# Designing a minibinder against an HTH cro/C1-type domain-containing protein

Target sequence: MNARTNIQVINGPDGKPAYVVIPYAEYVSEHSAERGLIPHEVVSLTVDGATPVRAWREHLGLTQVEVAARMGISQSAYAQQEGSDRLRKASREKIATALGITAAQLDF

Starting binder sequence: SNVFYPVEIDKNGEPIVDKEVLEALKNDRFYSKLSKKYKLVNAYELEDEKYIYVLLIFKKDKDSEIAFPYLAQYDKKTKEIKLDPRVILPLNQ

Predicted starting complex, target first:
């Protein structure tokens, strides 16, 4: 007998299913573009001390030189921004563009 | 059934669940780091014959746009707990 994955749900106030809860890996295997999600590797790196920017860059397999080039700045200027605990909104937006993610995905 | 029910969050930001499950969560290295850095904003519980599941929804803070849910699976026999990421999607009829 094949094991079947039971669908886990959260009901709404009316007692009917309102949300479905699915494994992250199952969802991303069906959806190639991820917006509004933070991968486990990225979260794991941040809880171990990485800034969100560094965690995303490492997860995406990009070097600091590559990201800096996309932004039109020096590697050292990028590294300083990447290491910052406090990025201004404009800086987050530029970095997010260079990484190919949304600015919201850096604000965690 | 496979329906999650909400549980409350205590003053320390921990889910209010069975003592044995909470102890296993607090002893899990990833959960400890996650709860220290991020805010638990919602939690849910589901139980079957083998497992107690705690769905944990974390954010940077209450007002943050991005949430990252994790499911803690507590094995009632082995007393082991394991956290895996989840996606929560709205259902429309």
């Amino acid at each position: 007998m094949n094991a079947r994955t039971n669908i886990q749900v959260i009901n709404g106030p009316d007692g009917k299913p309102a949300y479905v809860v699915i494994p992250y890996a199952e969802y991303v295997s069906e959806h190639s573009a991820e917006r509004g999600l933070i991968p486990h590797e990225v979260v794991s790196l941040t809880v171990d001390g990485a800034t969100p920017v560094r965690a995303w860059r490492e997860h995406l397999g990009l070097t600091q030189v590559e990201v800096a080039a996309r932004m039109g700045i020096s590697q050292s200027a990028y590294a300083q921004q990447e290491g910052s605990d406090r990025l201004r909104k404009a800086s987050r937006e530029k970095i997010a563009t260079a990484l190919g993610i949304t600015a919201a995905q850096l604000d965690f | 059934s496979n329906v999650f029910y909400p549980v409350e969050i205590d003053k320390n930001g921990e889910p209010i669940v069975d003592k044995e499950v909470l102890e296993a969560l607090k002893n899990d290295r990833f959960y400890s780091k996650l709860s220290k850095k991020y805010k638990l904003v919602n939690a849910y519980e589901l139980e079957d014959e083998k497992y107690i599941y705690v769905l944990l929804i974390f954010k940077k803070d209450k007002d943050s746009e991005i949430a990252f849910p994790y499911l803690a699976q507590y094995d009632k026999k082995t007393k082991e707990i394991k956290l895996d990421p989840r996606v929560i999607l709205p259902l429309n009829q």

All structures and binding effects described here are computed, and none has been measured.

Step 1. V3->Q + F30->D ranks far worse than the starting design, our first baseline. Binder V3 lies against target V9 and N11, while F30, on the binder's second helix, covers target H40, S44 and V47. With both replaced, the complex cannot be modelled reliably. Putting a charge in place of a ring on partly nonpolar surface is a plausible cause, but the two effects cannot be separated.

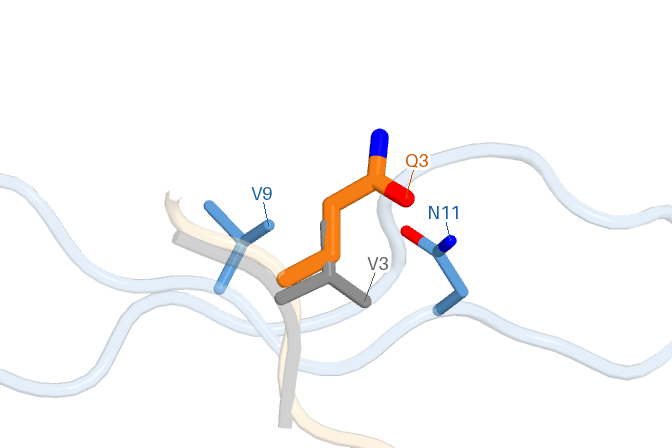
V3->Q beside target V9 and N11, with the old side chain in gray, the new one in orange and target residues in blue. In every panel, a dashed line is a polar contact in that particular model; the text counts only contacts that most of the models share.

Step 2. K37->L ranks worse. On the same binder helix, leucine touches target T46 and V47 just as lysine does. Target V47 picks up binder L34 but loses binder Y38. So the more hydrophobic residue reaches nothing new, and this small reshuffle does not clearly explain the decline.

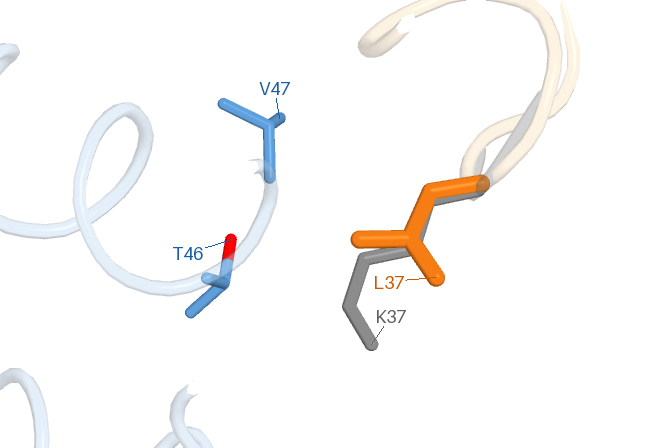
K37->L with target T46 and V47.

Step 3. With L55->Y, the design ranks far worse. The leucine projects from the binder's second strand onto target V21, and with tyrosine no dependable binding arrangement emerges. The site probably lacks room for a rigid ring and its hydroxyl.

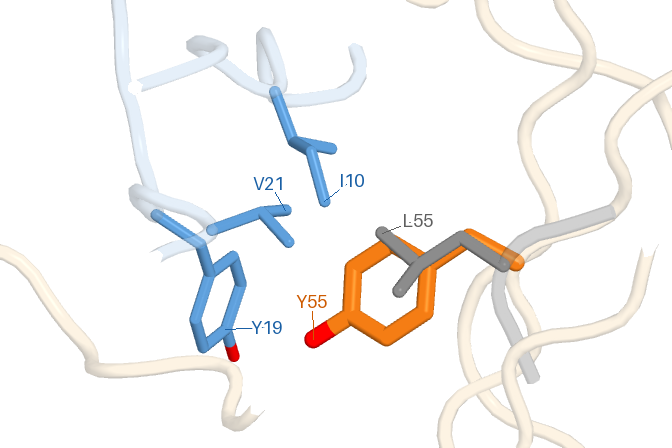
L55->Y with target I10, Y19 and V21.

Step 4. F68->Q + R86->E also ranks far worse. Binder F68, on the third strand, meets target V43 and F108; glutamine keeps only V43. On the fourth strand, R86 runs along target V21, I22 and P23, and glutamate retains only V21 while forming a salt bridge to target R4. Binder L71 also reaches R4. The lost nonpolar contact seems to outweigh these gains, though either replacement could be responsible.

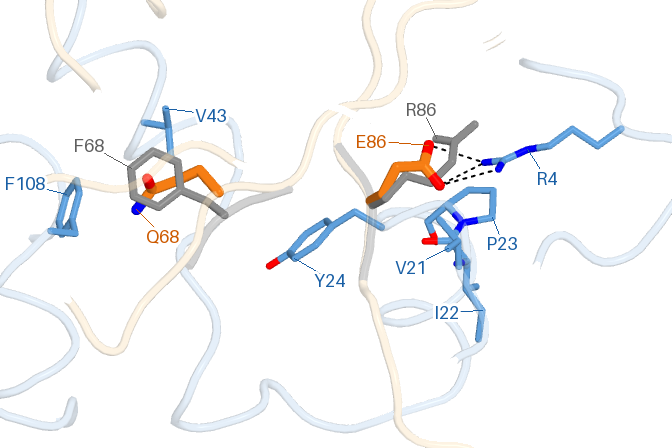
F68->Q + R86->E with target R4, V21, I22, P23, V43 and F108.

Step 5. F68->L ranks better and becomes the baseline. Leucine holds on to target V43 and reaches target I38. Around it, binder I66 now meets target F108 and binder Y70 meets target V43. A smaller side chain that is still hydrophobic apparently lets its neighbours settle more closely onto this patch.

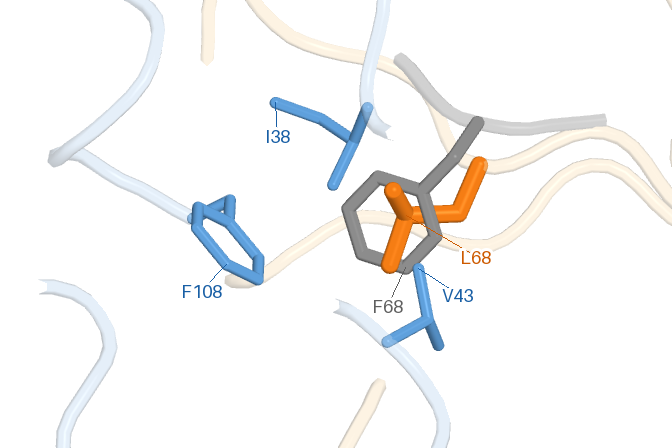
F68->L with target I38, V43 and F108.

Step 6. L71->Q + R86->V ranks better, and both are carried forward. Binder L71, on the third strand, only grazes target Q8, whereas glutamine hydrogen-bonds to it. Valine at 86 rests against target V21 and I22 instead of V21 and P23, and its branched shape suits a strand. Either could account for the gain, which comes even though binder F4 loses its packing against target V9 and I10.

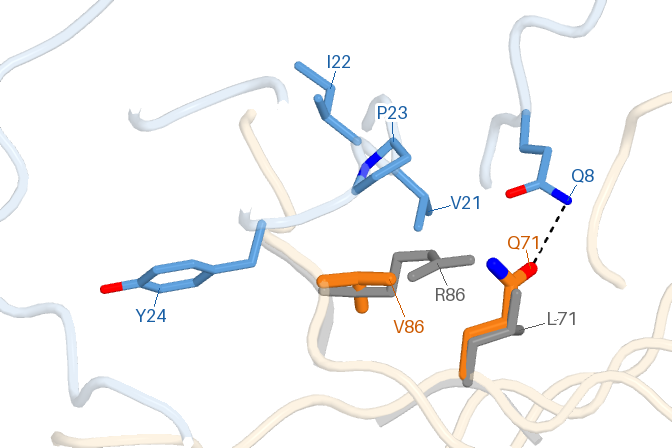
L71->Q + R86->V with target Q8, V21, I22 and P23.

Step 7. The pair L46->R + L89->V ranks better and gives the next baseline. Arginine, on the binder's first strand, preserves leucine's contact with target Q8 and adds a hydrogen bond to it. Valine at 89 keeps both the backbone hydrogen bond to target V20 and the contact with target Y27. The new bond to Q8 is the visible gain, but valine's preference for strands may also contribute.

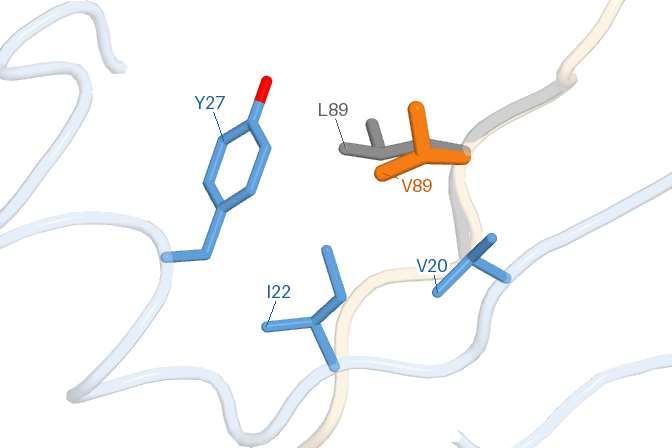
L89->V with target V20, I22 and Y27.

Step 8. F30->T + K37->R ranks far worse. Arginine maintains lysine's contacts with target T46 and V47, but threonine makes no lasting contact where the ring covered target H40, S44 and V47. Binder Y70 also slips off target V43. The loss of F30 is the likelier cause, although it is not tested alone.

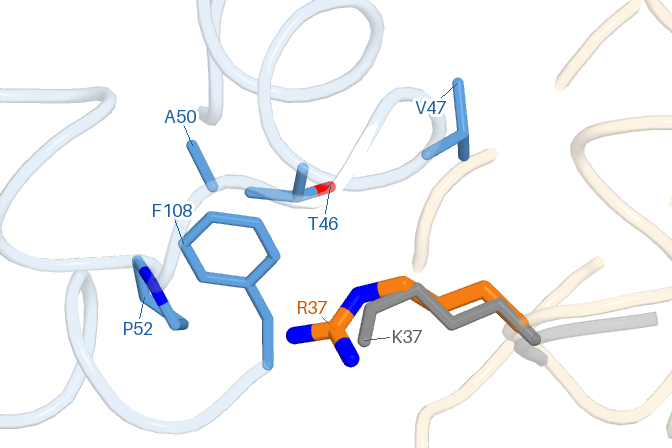
K37->R with target T46, V47 and F108.

Step 9. After F30->Q + V89->M, the design again ranks far worse. Glutamine trades the ring's broad contact for a hydrogen bond to target H40. Methionine keeps valine's interactions and adds target I22. Elsewhere, binder Y38 loses its hydrogen bond to target T46, and binder L68 and Y70 part from target F108 and V43, respectively. Together with steps 1 and 8, this suggests that F30 steadies the whole helical side of the interface.

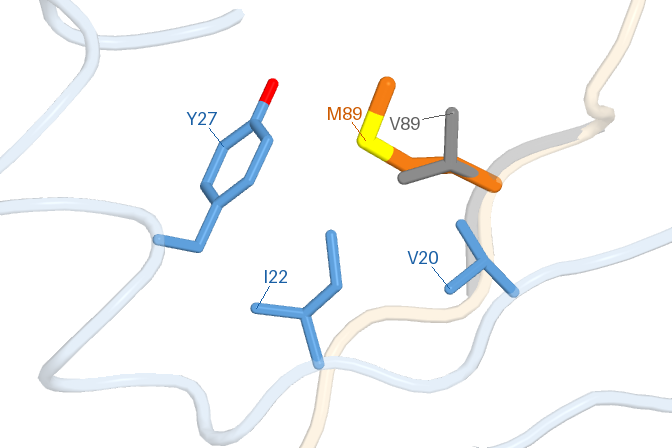
V89->M with target V20, I22 and Y27.

Step 10. V87->A + V89->W ranks worse. The backbone hydrogen bonds from these binder positions to target I22 and V20 survive. However, alanine reaches only target Y27, where valine also touches Y24 and L37. Tryptophan stays against Y27 and adds packing with V20. Its bulk may fail to make up for the gap at 87, or may itself be unwelcome.

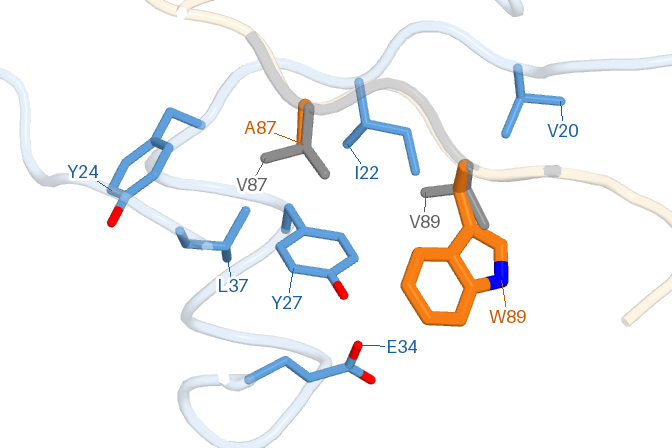
V87->A + V89->W with target V20, I22, Y24, Y27 and L37.

Step 11. L68->I + N92->Q ranks about the same, so the baseline stays. In the baseline, leucine touches target I38, V43 and F108; isoleucine gives up I38 but keeps the others. Neither amide at 92, in the binder's tail, engages the target consistently. Position 68 appears to accept either branched hydrophobic residue.

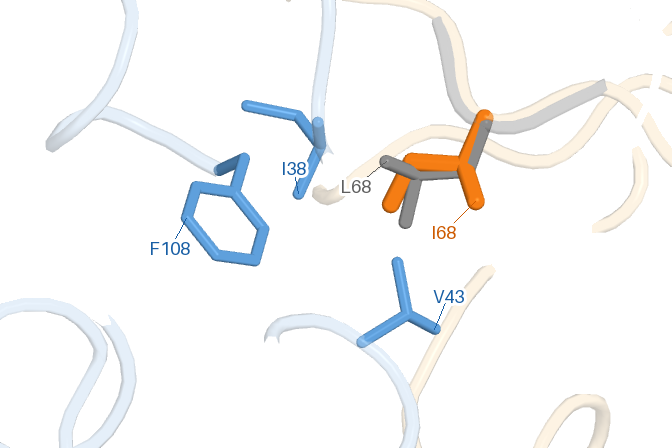
L68->I with target I38, V43 and F108.

Step 12. On its own, Y44->I ranks worse. Both side chains reach target I10 from the binder's first strand, but the surroundings shift. Binder V3, F4 and L55 lose packing against target V9, V21 and I10, respectively, while binder I88 gains target I10 and binder V89 gains target I22. The tyrosine may therefore help position its neighbours against the target's strands.

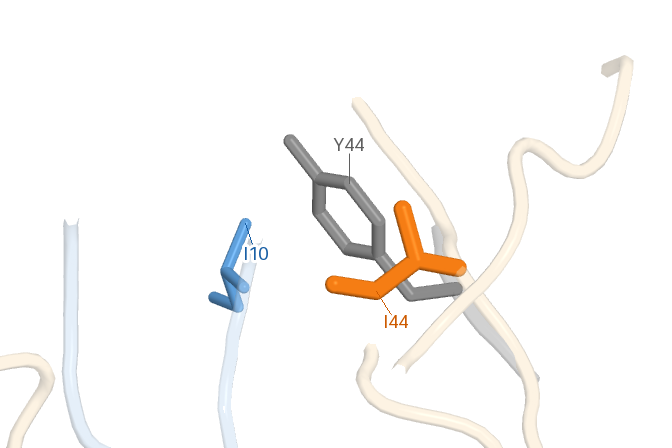
Y44->I with target I10.

Step 13. I88->P ranks level with the baseline and is not kept. Isoleucine lies against target Y19, whereas proline merely brushes Y19, V20 and V21. Binder F30 gains target V43, and binder V89 gains target I22, which may compensate. Proline lacks a backbone NH, but the strand pairing here uses binder residues 87 and 89, which could explain the tolerance.

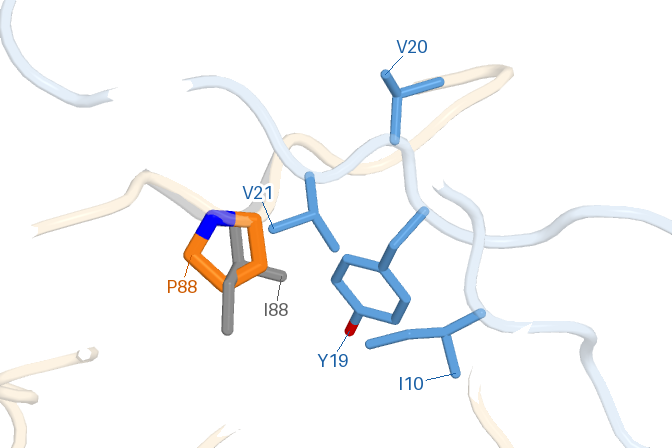
I88->P with target I10, Y19, V20 and V21.

Step 14. V7->I leaves the ranking essentially unchanged and is not adopted. This binder loop position has no persistent contact with the target in either form, so the extra carbon has little to offer the interface.

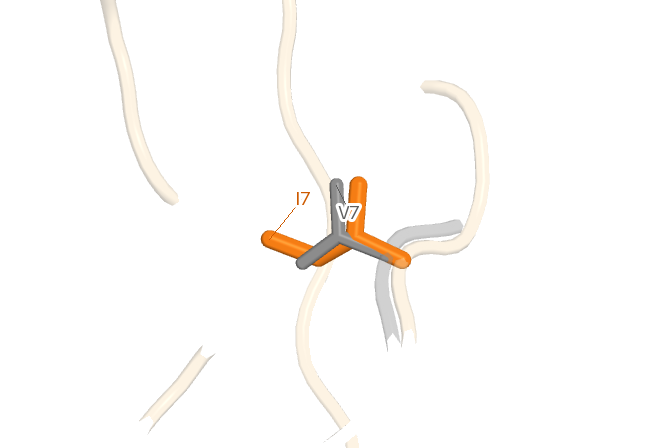
V7->I, with no target residue near enough to draw.

Step 15. Y38->H + R46->H ranks worse. Binder Y38, just past the second helix, hydrogen-bonds to target T46 and lies against target V47 and F108. Histidine exchanges all this for a hydrogen bond to the F108 backbone. At 46, histidine still bonds to target Q8 but no longer packs against it. Nearby, binder F30 and K37 lose target S44 and T46, despite gains that include a salt bridge from binder R29 to target D48. Losing the tyrosine looks costlier, but that remains an inference.

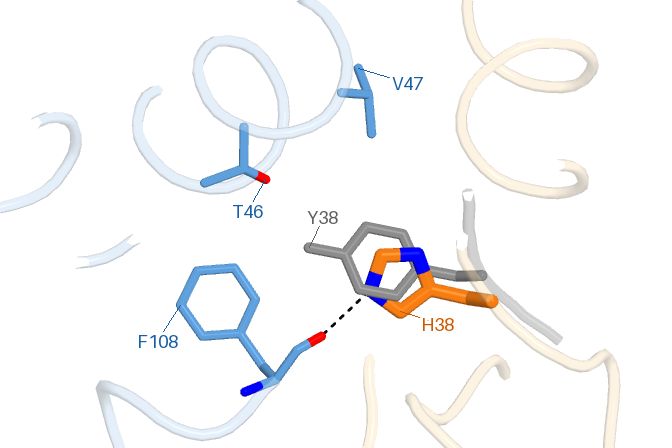
Y38->H with target T46, V47 and F108.

Step 16. R46->E ranks about the same, and arginine stays. Glutamate keeps the hydrogen bond to target Q8, loses the packing against it and forms a salt bridge with target R4. Binder D48 and Y53 also engage R4, with no net benefit. Since opposite charges fare alike, hydrogen bonding to Q8 may matter more here than charge.

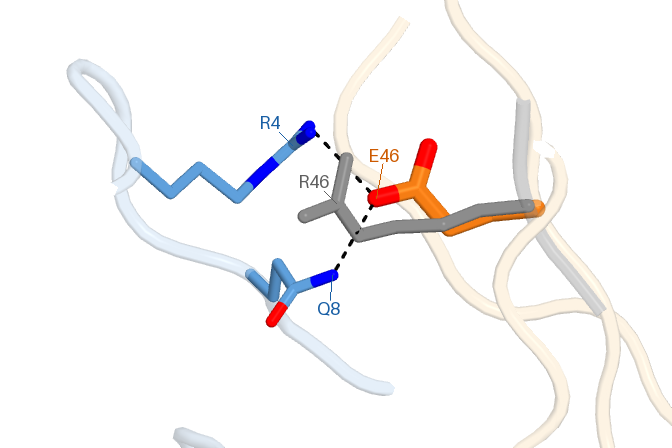
R46->E with target R4 and Q8.

The best design is the baseline from step 7, carrying L46->R + F68->L + L71->Q + R86->V + L89->V. It ranks far better than the start, and its interface is predicted with confidence.

Final binder sequence: SNVFYPVEIDKNGEPIVDKEVLEALKNDRFYSKLSKKYKLVNAYEREDEKYIYVLLIFKKDKDSEIALPYQAQYDKKTKEIKLDPVVIVPLNQ

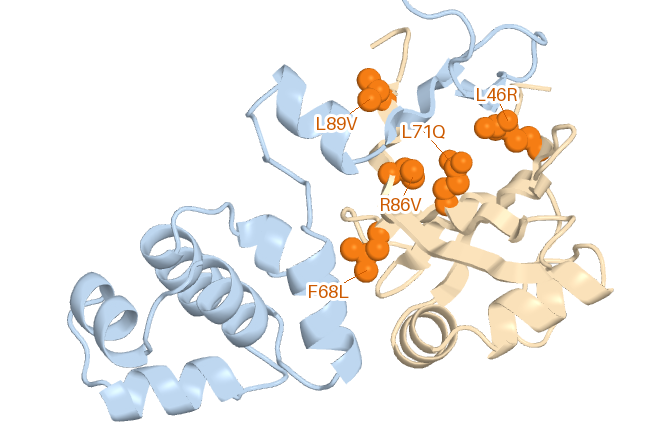
The final complex, with the target in pale blue, the binder in pale orange and side chains that differ from the start as orange spheres.

Against the target's helical surface, the predictions favor a hydrophobic cover: phenylalanine at binder 30 over target H40, S44 and V47, tyrosine at 38 beside target T46, V47 and F108, and leucine or isoleucine at 68 against target V43 and F108. Lysine is preferred to leucine at binder 37.

Along the target's strands, they favor backbone pairing from binder 85, 87, 89 and 91 to target Y24, I22, V20 and A18, with valines at binder 86, 87 and 89. Binder L55 and Y44 cover target V21 and I10, while target Q8 suits hydrogen-bonding partners such as glutamine at binder 71 and arginine or glutamate at 46.

The predictions argue against tyrosine at binder 55 and isoleucine at 44. On the evidence of paired replacements, they also disfavor polar residues at 30 and 68, histidine at 38 and alanine at 87. New salt bridges to target R4 bring no predicted gain in the designs that form them.